Substitutions in a minibinder against Tenacibaculum TerB

The binder covers a mostly helical surface of the tellurite resistance protein TerB from Tenacibaculum, where two neighbouring histidines and several charged side chains border a patch rich in isoleucine, valine and leucine. All structures and outcomes here come from computation, and no affinity has been measured.

Target sequence: MRDKWTLEELKAYLLIYAMNADKKLTQEEVEVIKRYVSPKTFIKVHNEFDNDKHHQRIEKINAAIKSLNLTKNEIQNLFYDVEEVFNADKDFSIVERNIAIGLKRILDF

Starting binder, 78 residues: MVEEIKRFLNEMYDMTQDEVIEAFERLIEKLPEEYKEEARRDLENIKELIKELGSLSQDQFLMQMSLAGVHIKNRLQQ

Predicted starting complex, target first:
């Protein structure tokens, strides 16, 4: 049972969260995420994500950021990495932008 | 009030989008006055997103409502 995420695990969870607009990741999205995190970490975190409800996912991200004691600058860098993944995919939907805005509000950065 | 928001977040998965909106509106009316405008803005933004796109899938809608609900819950706990 996981008590605490590493930064890599948080990044993987956040990438999966942000890309999951239709509930299932495409093969292309999976390959992109694997460039940023190890396959072992991806599988572990993806299984956890699949079992979480939407509000639980938001609360886990917030709790992990607090647990890792991330500064505002570190949170900004984390979201920069997520946005780089979206820019590489070329299609950054308005729904995904609104999800990112809402999450940034909860995290207060 | 926090417990009512938690109940909303757990129950919305069994509701239609219209039912969720109506439940959130009822929750807003119970909020302390200083939080009502913030919650109304969040709901209005979701409605505007639906209007702009024509529709949201149930998952997309529930993701948006989860953000609004968690945000207000966190504000009350500060």
């Amino acid at each position: 049972m996981r008590d605490k995420w590493t930064l890599e695990e948080l990044k993987a969870y956040l990438l999966i969260y942000a890309m999951n607009a239709d509930k299932k990741l495409t093969q292309e999205e999976v390959e992109v995420i694997k460039r940023y995190v190890s396959p072992k970490t991806f599988i572990k975190v993806h299984n956890e994500f699949d079992n979480d409800k939407h509000h639980q996912r938001i609360e886990k991200i917030n709790a992990a950021i607090k647990s890792l004691n991330l500064t505002k600058n570190e949170i900004q860098n984390l979201f920069y990495d997520v946005e780089e993944v979206f820019n590489a995919d070329k299609d950054f939907s308005i729904v995904e932008r609104n999800i990112a805005i809402g999450l940034k509000r909860i995290l207060d950065f | 009030m926090v417990e009512e928001i938690k109940r909303f977040l757990n129950e919305m998965y069994d509701m239609t989008q219209d039912e969720v909106i109506e439940a959130f509106e009822r929750l807003i009316e119970k909020l302390p006055e200083e939080y009502k405008e913030e919650a109304r803005r969040d709901l209005e933004n979701i409605k505007e997103l639906i209007k702009e796109l024509g529709s949201l899938s149930q998952d997309q809608f529930l993701m948006q409502m989860s953000l609004a609900g968690v945000h207000i819950k966190n504000r009350l706990q500060q």

The binder lays helix 4 across this surface, with helices 1 and 3 on either side. Each mutant is compared with the incumbent, the best design up to that point.

1. Mutant: N74L; predicted classification: affinity-enhancing. Binder Asn74, late in helix 4, only grazes target Asn62 and Ile106. Leucine settles against Asn62, although binder Val70 loses its contact with Ile106. The gain plausibly comes from replacing a polar side chain that makes no hydrogen bond to the target with one that packs. N74L is carried forward.

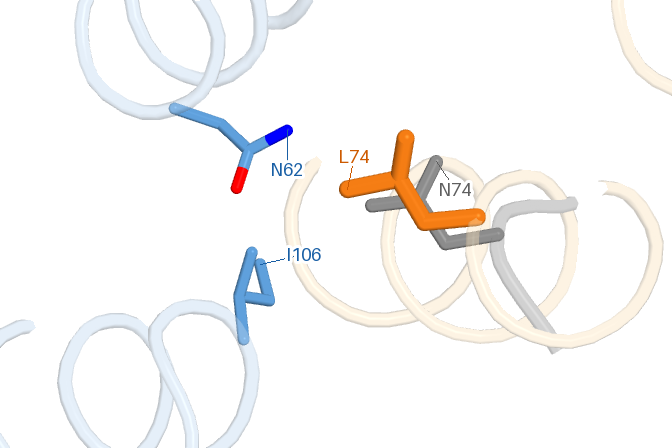
N74L beside target Asn62 and Ile106, with the old side chain gray, the new one orange and target residues blue. Here and below, any dashes link polar atoms that lie close in one sampled model; the text follows the consensus of the predictions, so the two can differ.

2. If D42K is tested, it is expected to come out behind the incumbent. Asp42, on binder helix 3, forms a salt bridge with target Arg105, whereas lysine finds no stable partner. Reversing the charge removes an attraction and may add repulsion, which probably explains the loss.

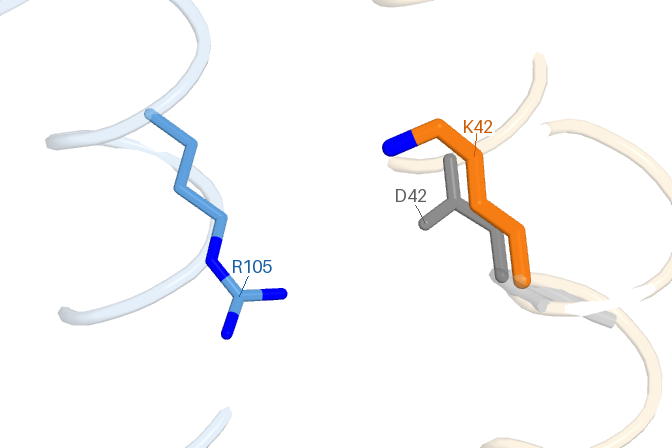
D42K with target Arg105.

3. Against the incumbent, the D59E variant ties on predicted affinity. Binder Asp59, near the start of helix 4, hydrogen-bonds to target His54, and glutamate does the same. The extra methylene seems to be accommodated without adding anything, so aspartate stays.

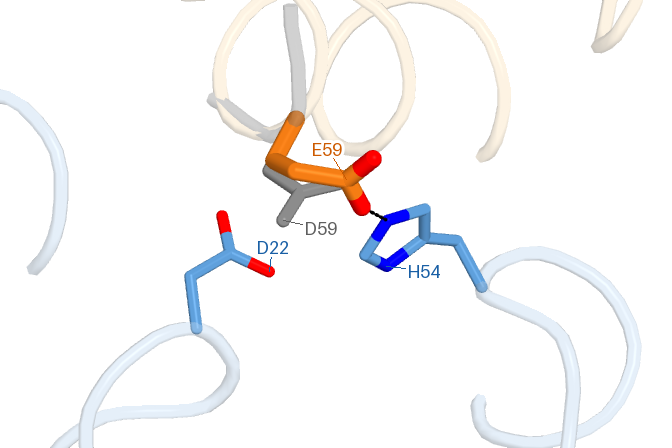
D59E with target Asp22 and His54.

4. Mutant: L56F; predicted classification: affinity-neutral. Leu56 sits in the binder loop before helix 4, at the limit of contact with target Val95. The larger phenylalanine does pack against Val95, but this contact may be too peripheral to matter. Leucine is retained.

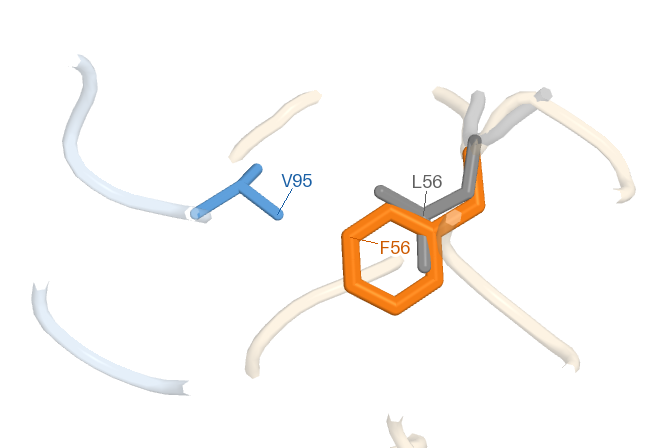
L56F with target Val95.

5. If S66Q is tested, it should fall far behind the incumbent, according to the prediction. Ser66, in the middle of binder helix 4, lies against target His54 and His55 and hydrogen-bonds to the His55 backbone. With glutamine, the complex can no longer be modelled reliably. The likely cause is a long side chain in a space that fits only a small one.

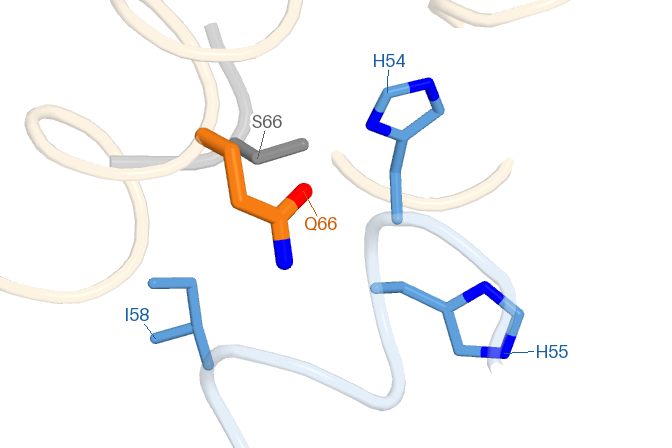
S66Q with target His54, His55 and Ile58.

6. Against the incumbent, the L9H variant loses on predicted affinity. Leu9, on binder helix 1, packs against target His55. Histidine keeps that contact, and binder Leu67 even gains one with target Ile106, so the contacts do not explain the loss. A polar ring may simply suit this spot less well than an aliphatic side chain.

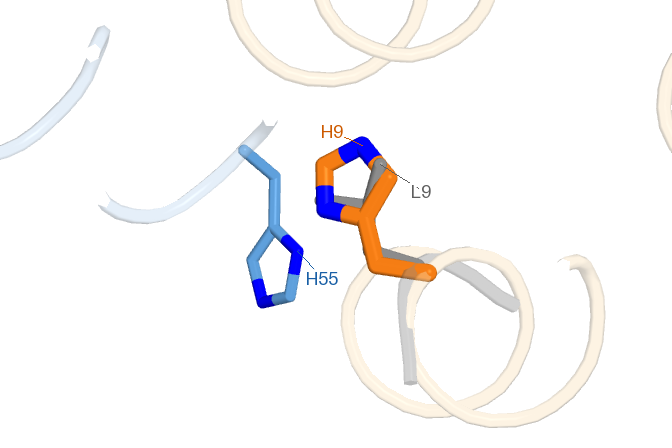
L9H with target His55.

7. Mutant: V70D; predicted classification: strongly affinity-reducing. Val70, on binder helix 4, nestles among target His55, Ile58 and Glu59. The aspartate mutant yields no dependable binding arrangement. A carboxylate here would have to shed water against Ile58 while approaching the negative charge of Glu59, and both are probably costly.

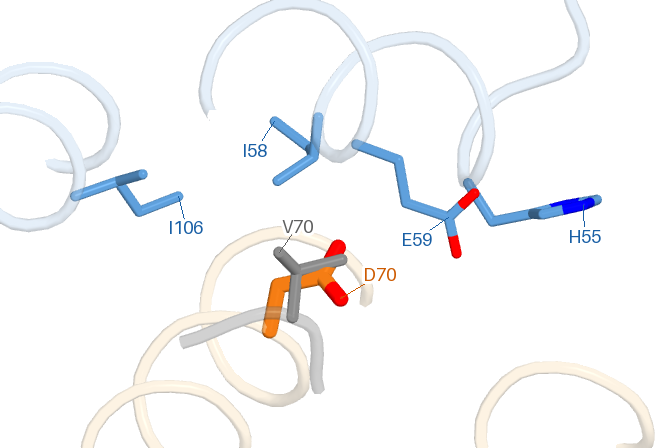
V70D with target His55, Ile58, Glu59 and Ile106.

8. If Y13Q is tested, the modelling suggests it will trail the incumbent. Tyr13, on binder helix 1, packs against target Lys53 and His55 and hydrogen-bonds to the His55 side chain and the backbone of both His54 and His55. Glutamine keeps only the Lys53 packing. Binder Ser66 also loses its hydrogen bond, and Leu74 its contact with target Asn62. New packing by binder Leu62 on His54 and Val70 on target Ile106 apparently cannot make up for the missing hydrogen bonds.

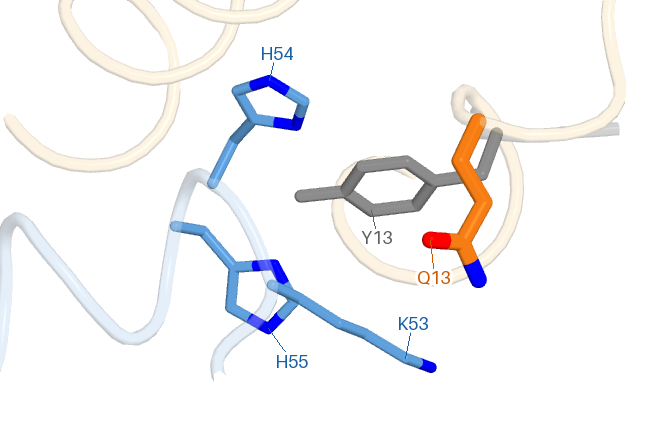
Y13Q with target Lys53, His54 and His55.

9. Against the incumbent, the V70K variant loses heavily on predicted affinity. Lysine could in principle pair with target Glu59, yet the valine's packing on His55, Ile58 and Glu59 gives way to a complex that cannot be placed with confidence. Since both charges fare badly, binder position 70 appears to need a compact, nonpolar side chain.

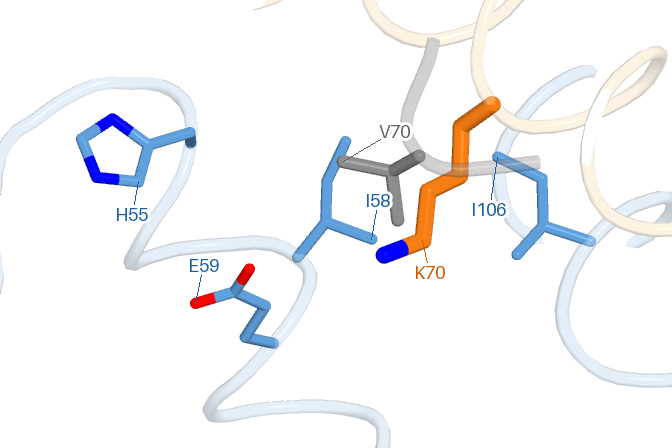
V70K with target His55, Ile58, Glu59 and Ile106.

10. Mutant: Y13S; predicted classification: affinity-reducing. Serine hardly reaches target Lys53 and makes none of the tyrosine's contacts with the histidines. Elsewhere on the binder, Asn10 gains a backbone hydrogen bond with Lys53, Leu62 and Val70 gain the same packing as in Y13Q, and Leu74 again leaves target Asn62. Serine is probably too short to anchor helix 1 to the histidine pair.

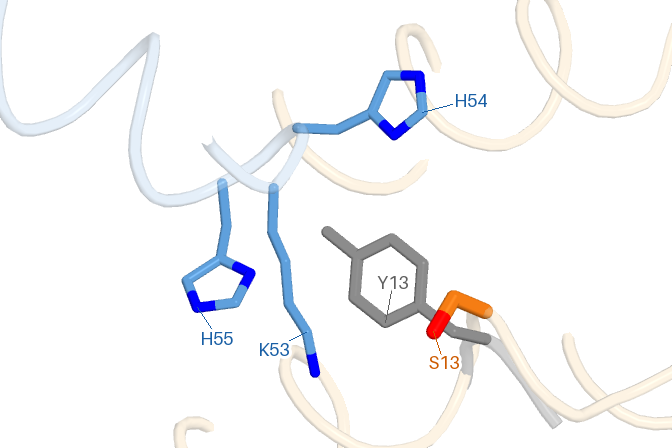
Y13S with target Lys53, His54 and His55.

11. If L53M is tested, it is expected to finish level with the incumbent. Leu53, on binder helix 3, rests on target Ile94, while methionine rests on the adjacent Val95. One hydrophobic contact replaces another, apparently at equal value, and leucine stays.

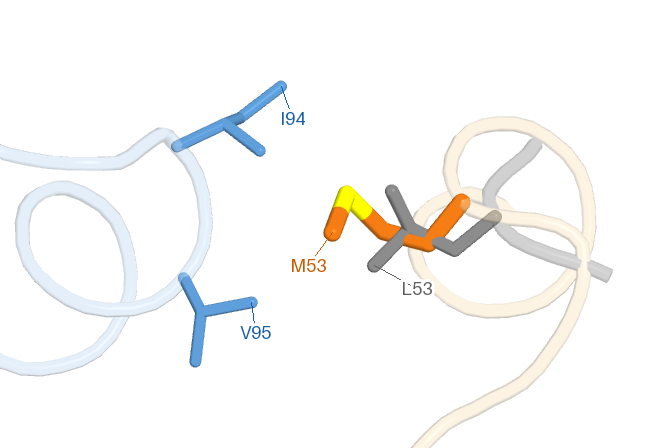
L53M with target Ile94 and Val95.

12. Against the incumbent, the Y13R variant loses by a wide margin on predicted affinity. Arginine gives up the tyrosine's hydrogen bonds and brings a positive charge close to target Lys53. Binder Ser66 loses its bond to the target His55 backbone, though binder Leu62 gains packing on His54. Charge repulsion is a reasonable explanation for a larger loss than with neutral glutamine or serine.

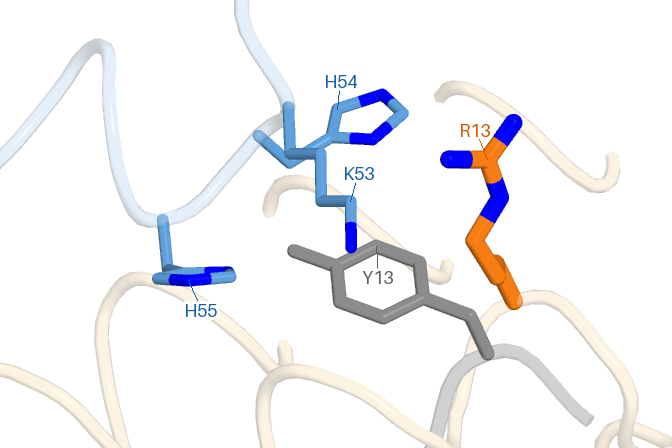
Y13R with target Lys53, His54 and His55.

13. Mutant: M63N; predicted classification: affinity-enhancing. Met63, on binder helix 4, packs against target Ala21, His54 and Ile99. Asparagine gives up Ala21, keeps the other two, and both packs against and hydrogen-bonds to target Tyr17. His54 also gains packing from binder Tyr13 and Leu62 and a backbone hydrogen bond with binder Asp59. The shorter amide seems to supply a polar partner for Tyr17 while letting its neighbours close around His54. M63N joins N74L in the incumbent.

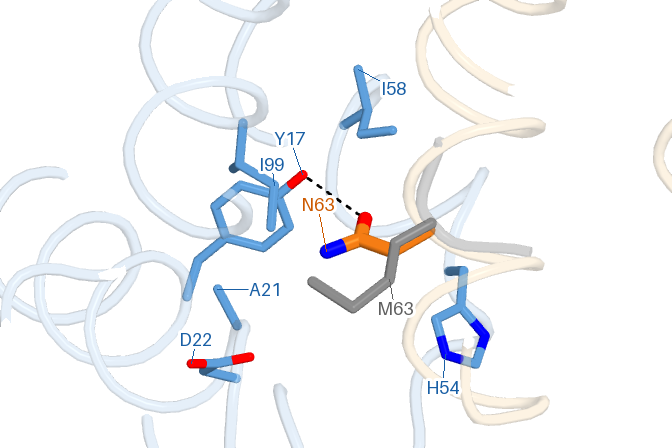
M63N with target Tyr17, Ala21, Asp22, His54, Ile58 and Ile99.

14. If D59N is tested, it should match the incumbent, by prediction. Asparagine keeps the hydrogen bonds that binder Asp59 makes with target His54, adds one to the backbone of target Asn20, and packs on target Lys23 instead of His54. Meanwhile, binder Asn63 stops packing on His54 and Leu74 on target Asn62. Gains and losses may cancel, and the negative charge looks dispensable. Aspartate remains.

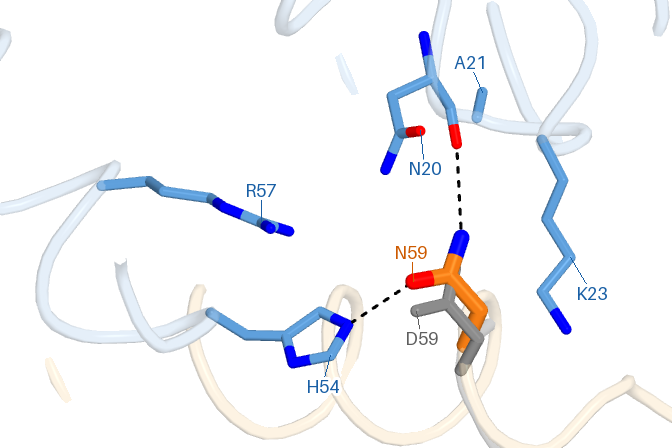
D59N with target Asn20, Ala21, Lys23, His54 and Arg57.

15. Against the incumbent, the L9Y variant suffers a large loss in predicted affinity. Tyrosine packs on target His55 just as binder Leu9 does, so the contacts again leave the result unexplained. Together with L9H, it suggests that rings fit poorly here, the larger one more so.

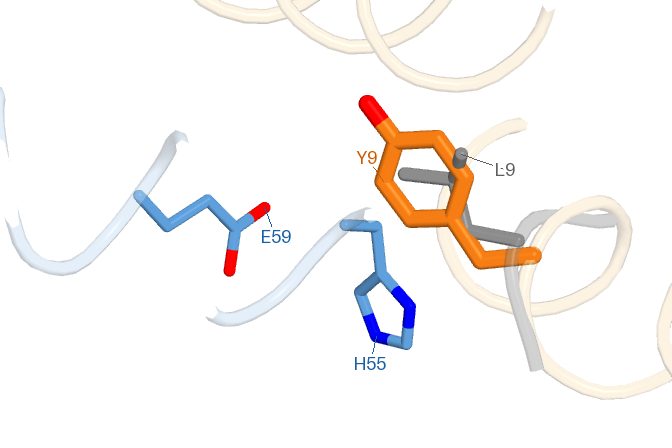
L9Y with target His55 and Glu59.

16. Mutant: Y13E; predicted classification: affinity-enhancing. Glutamate gives up the tyrosine's contacts with target His55, but still packs on Lys53 and His54, keeps the hydrogen bond to the His54 backbone and adds one to its side chain. Binder Asn10 now hydrogen-bonds to Lys53 and His55, and binder Leu49 packs on target Val95. In exchange, binder Gln60 leaves Val95, and Asp59 loses its packing and backbone bond with His54. A negative charge probably suits the neighbourhood of Lys53, consistent with the result for arginine, although no salt bridge is seen. The comparison with glutamine is imperfect, since that mutant lacked M63N. Y13E is carried forward.

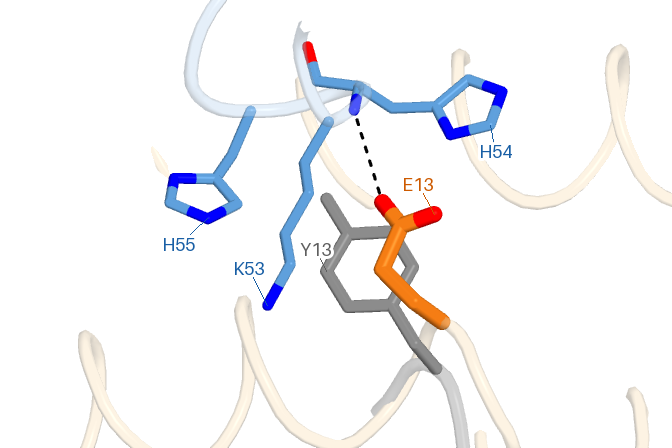
Y13E with target Lys53, His54 and His55.

17. If S66A is tested, it is expected to draw level with the incumbent. Alanine packs on target His54 and His55 as serine does, but cannot hydrogen-bond to the His55 backbone. Binder Asp59 gains a salt bridge with target Arg57, while binder His71 loses its hydrogen bond to target Arg105. Set beside S66Q, this implies that small size matters more than the hydroxyl. Serine is kept.

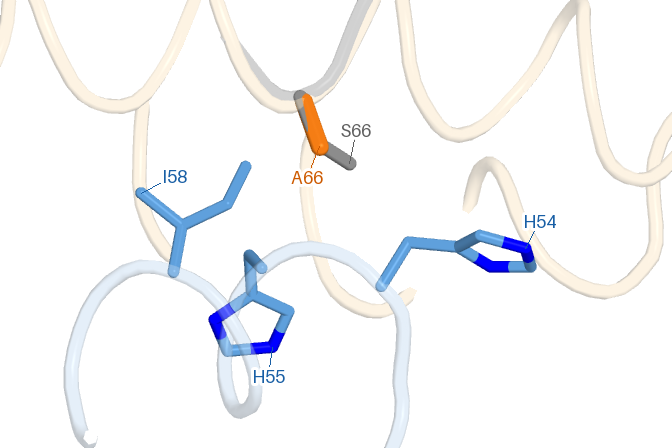
S66A with target His54, His55 and Ile58.

The best design overall is Y13E+M63N+N74L, which has a confidently modelled interface and is predicted to bind far better than the starting binder.

Final sequence: MVEEIKRFLNEMEDMTQDEVIEAFERLIEKLPEEYKEEARRDLENIKELIKELGSLSQDQFLNQMSLAGVHIKLRLQQ

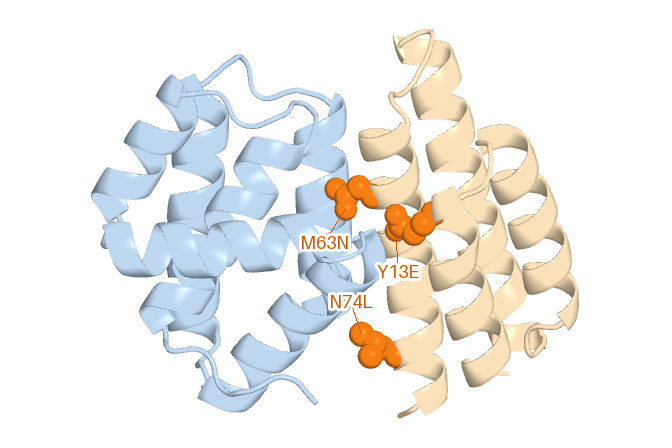
The final complex, with the target pale blue, the binder pale orange and side chains that differ from the start shown as orange spheres.

The predictions favor a binder that surrounds target His54 and His55 closely. That means a small residue at binder position 66, leucine rather than histidine or tyrosine at 9, and a hydrogen-bonding partner at 59, where aspartate, glutamate and asparagine serve about equally. At 13, glutamate is preferred and tyrosine comes next, with glutamine, serine and especially arginine disfavored.

Further along helix 4, the predictions favor asparagine at 63, facing target Tyr17, and valine at 70, against target Ile58. Leucine is preferred to asparagine at 74, although its contact with target Asn62 is absent from the final model. Binder Leu67 covers target Ile58, Ile99, Gly102 and Leu103 but is never varied, so its importance is inferred from structure alone.

At the edges, binder Asp42 pairs with target Arg105, as does binder Glu38 in the final model, and binder Lys73 pairs with target Glu59. The hydrophobic swaps at binder positions 53 and 56 bring no predicted gain. The main things to avoid are bulk at 66, rings at 9, either charge at 70, and positive charge facing target Lys53 or Arg105.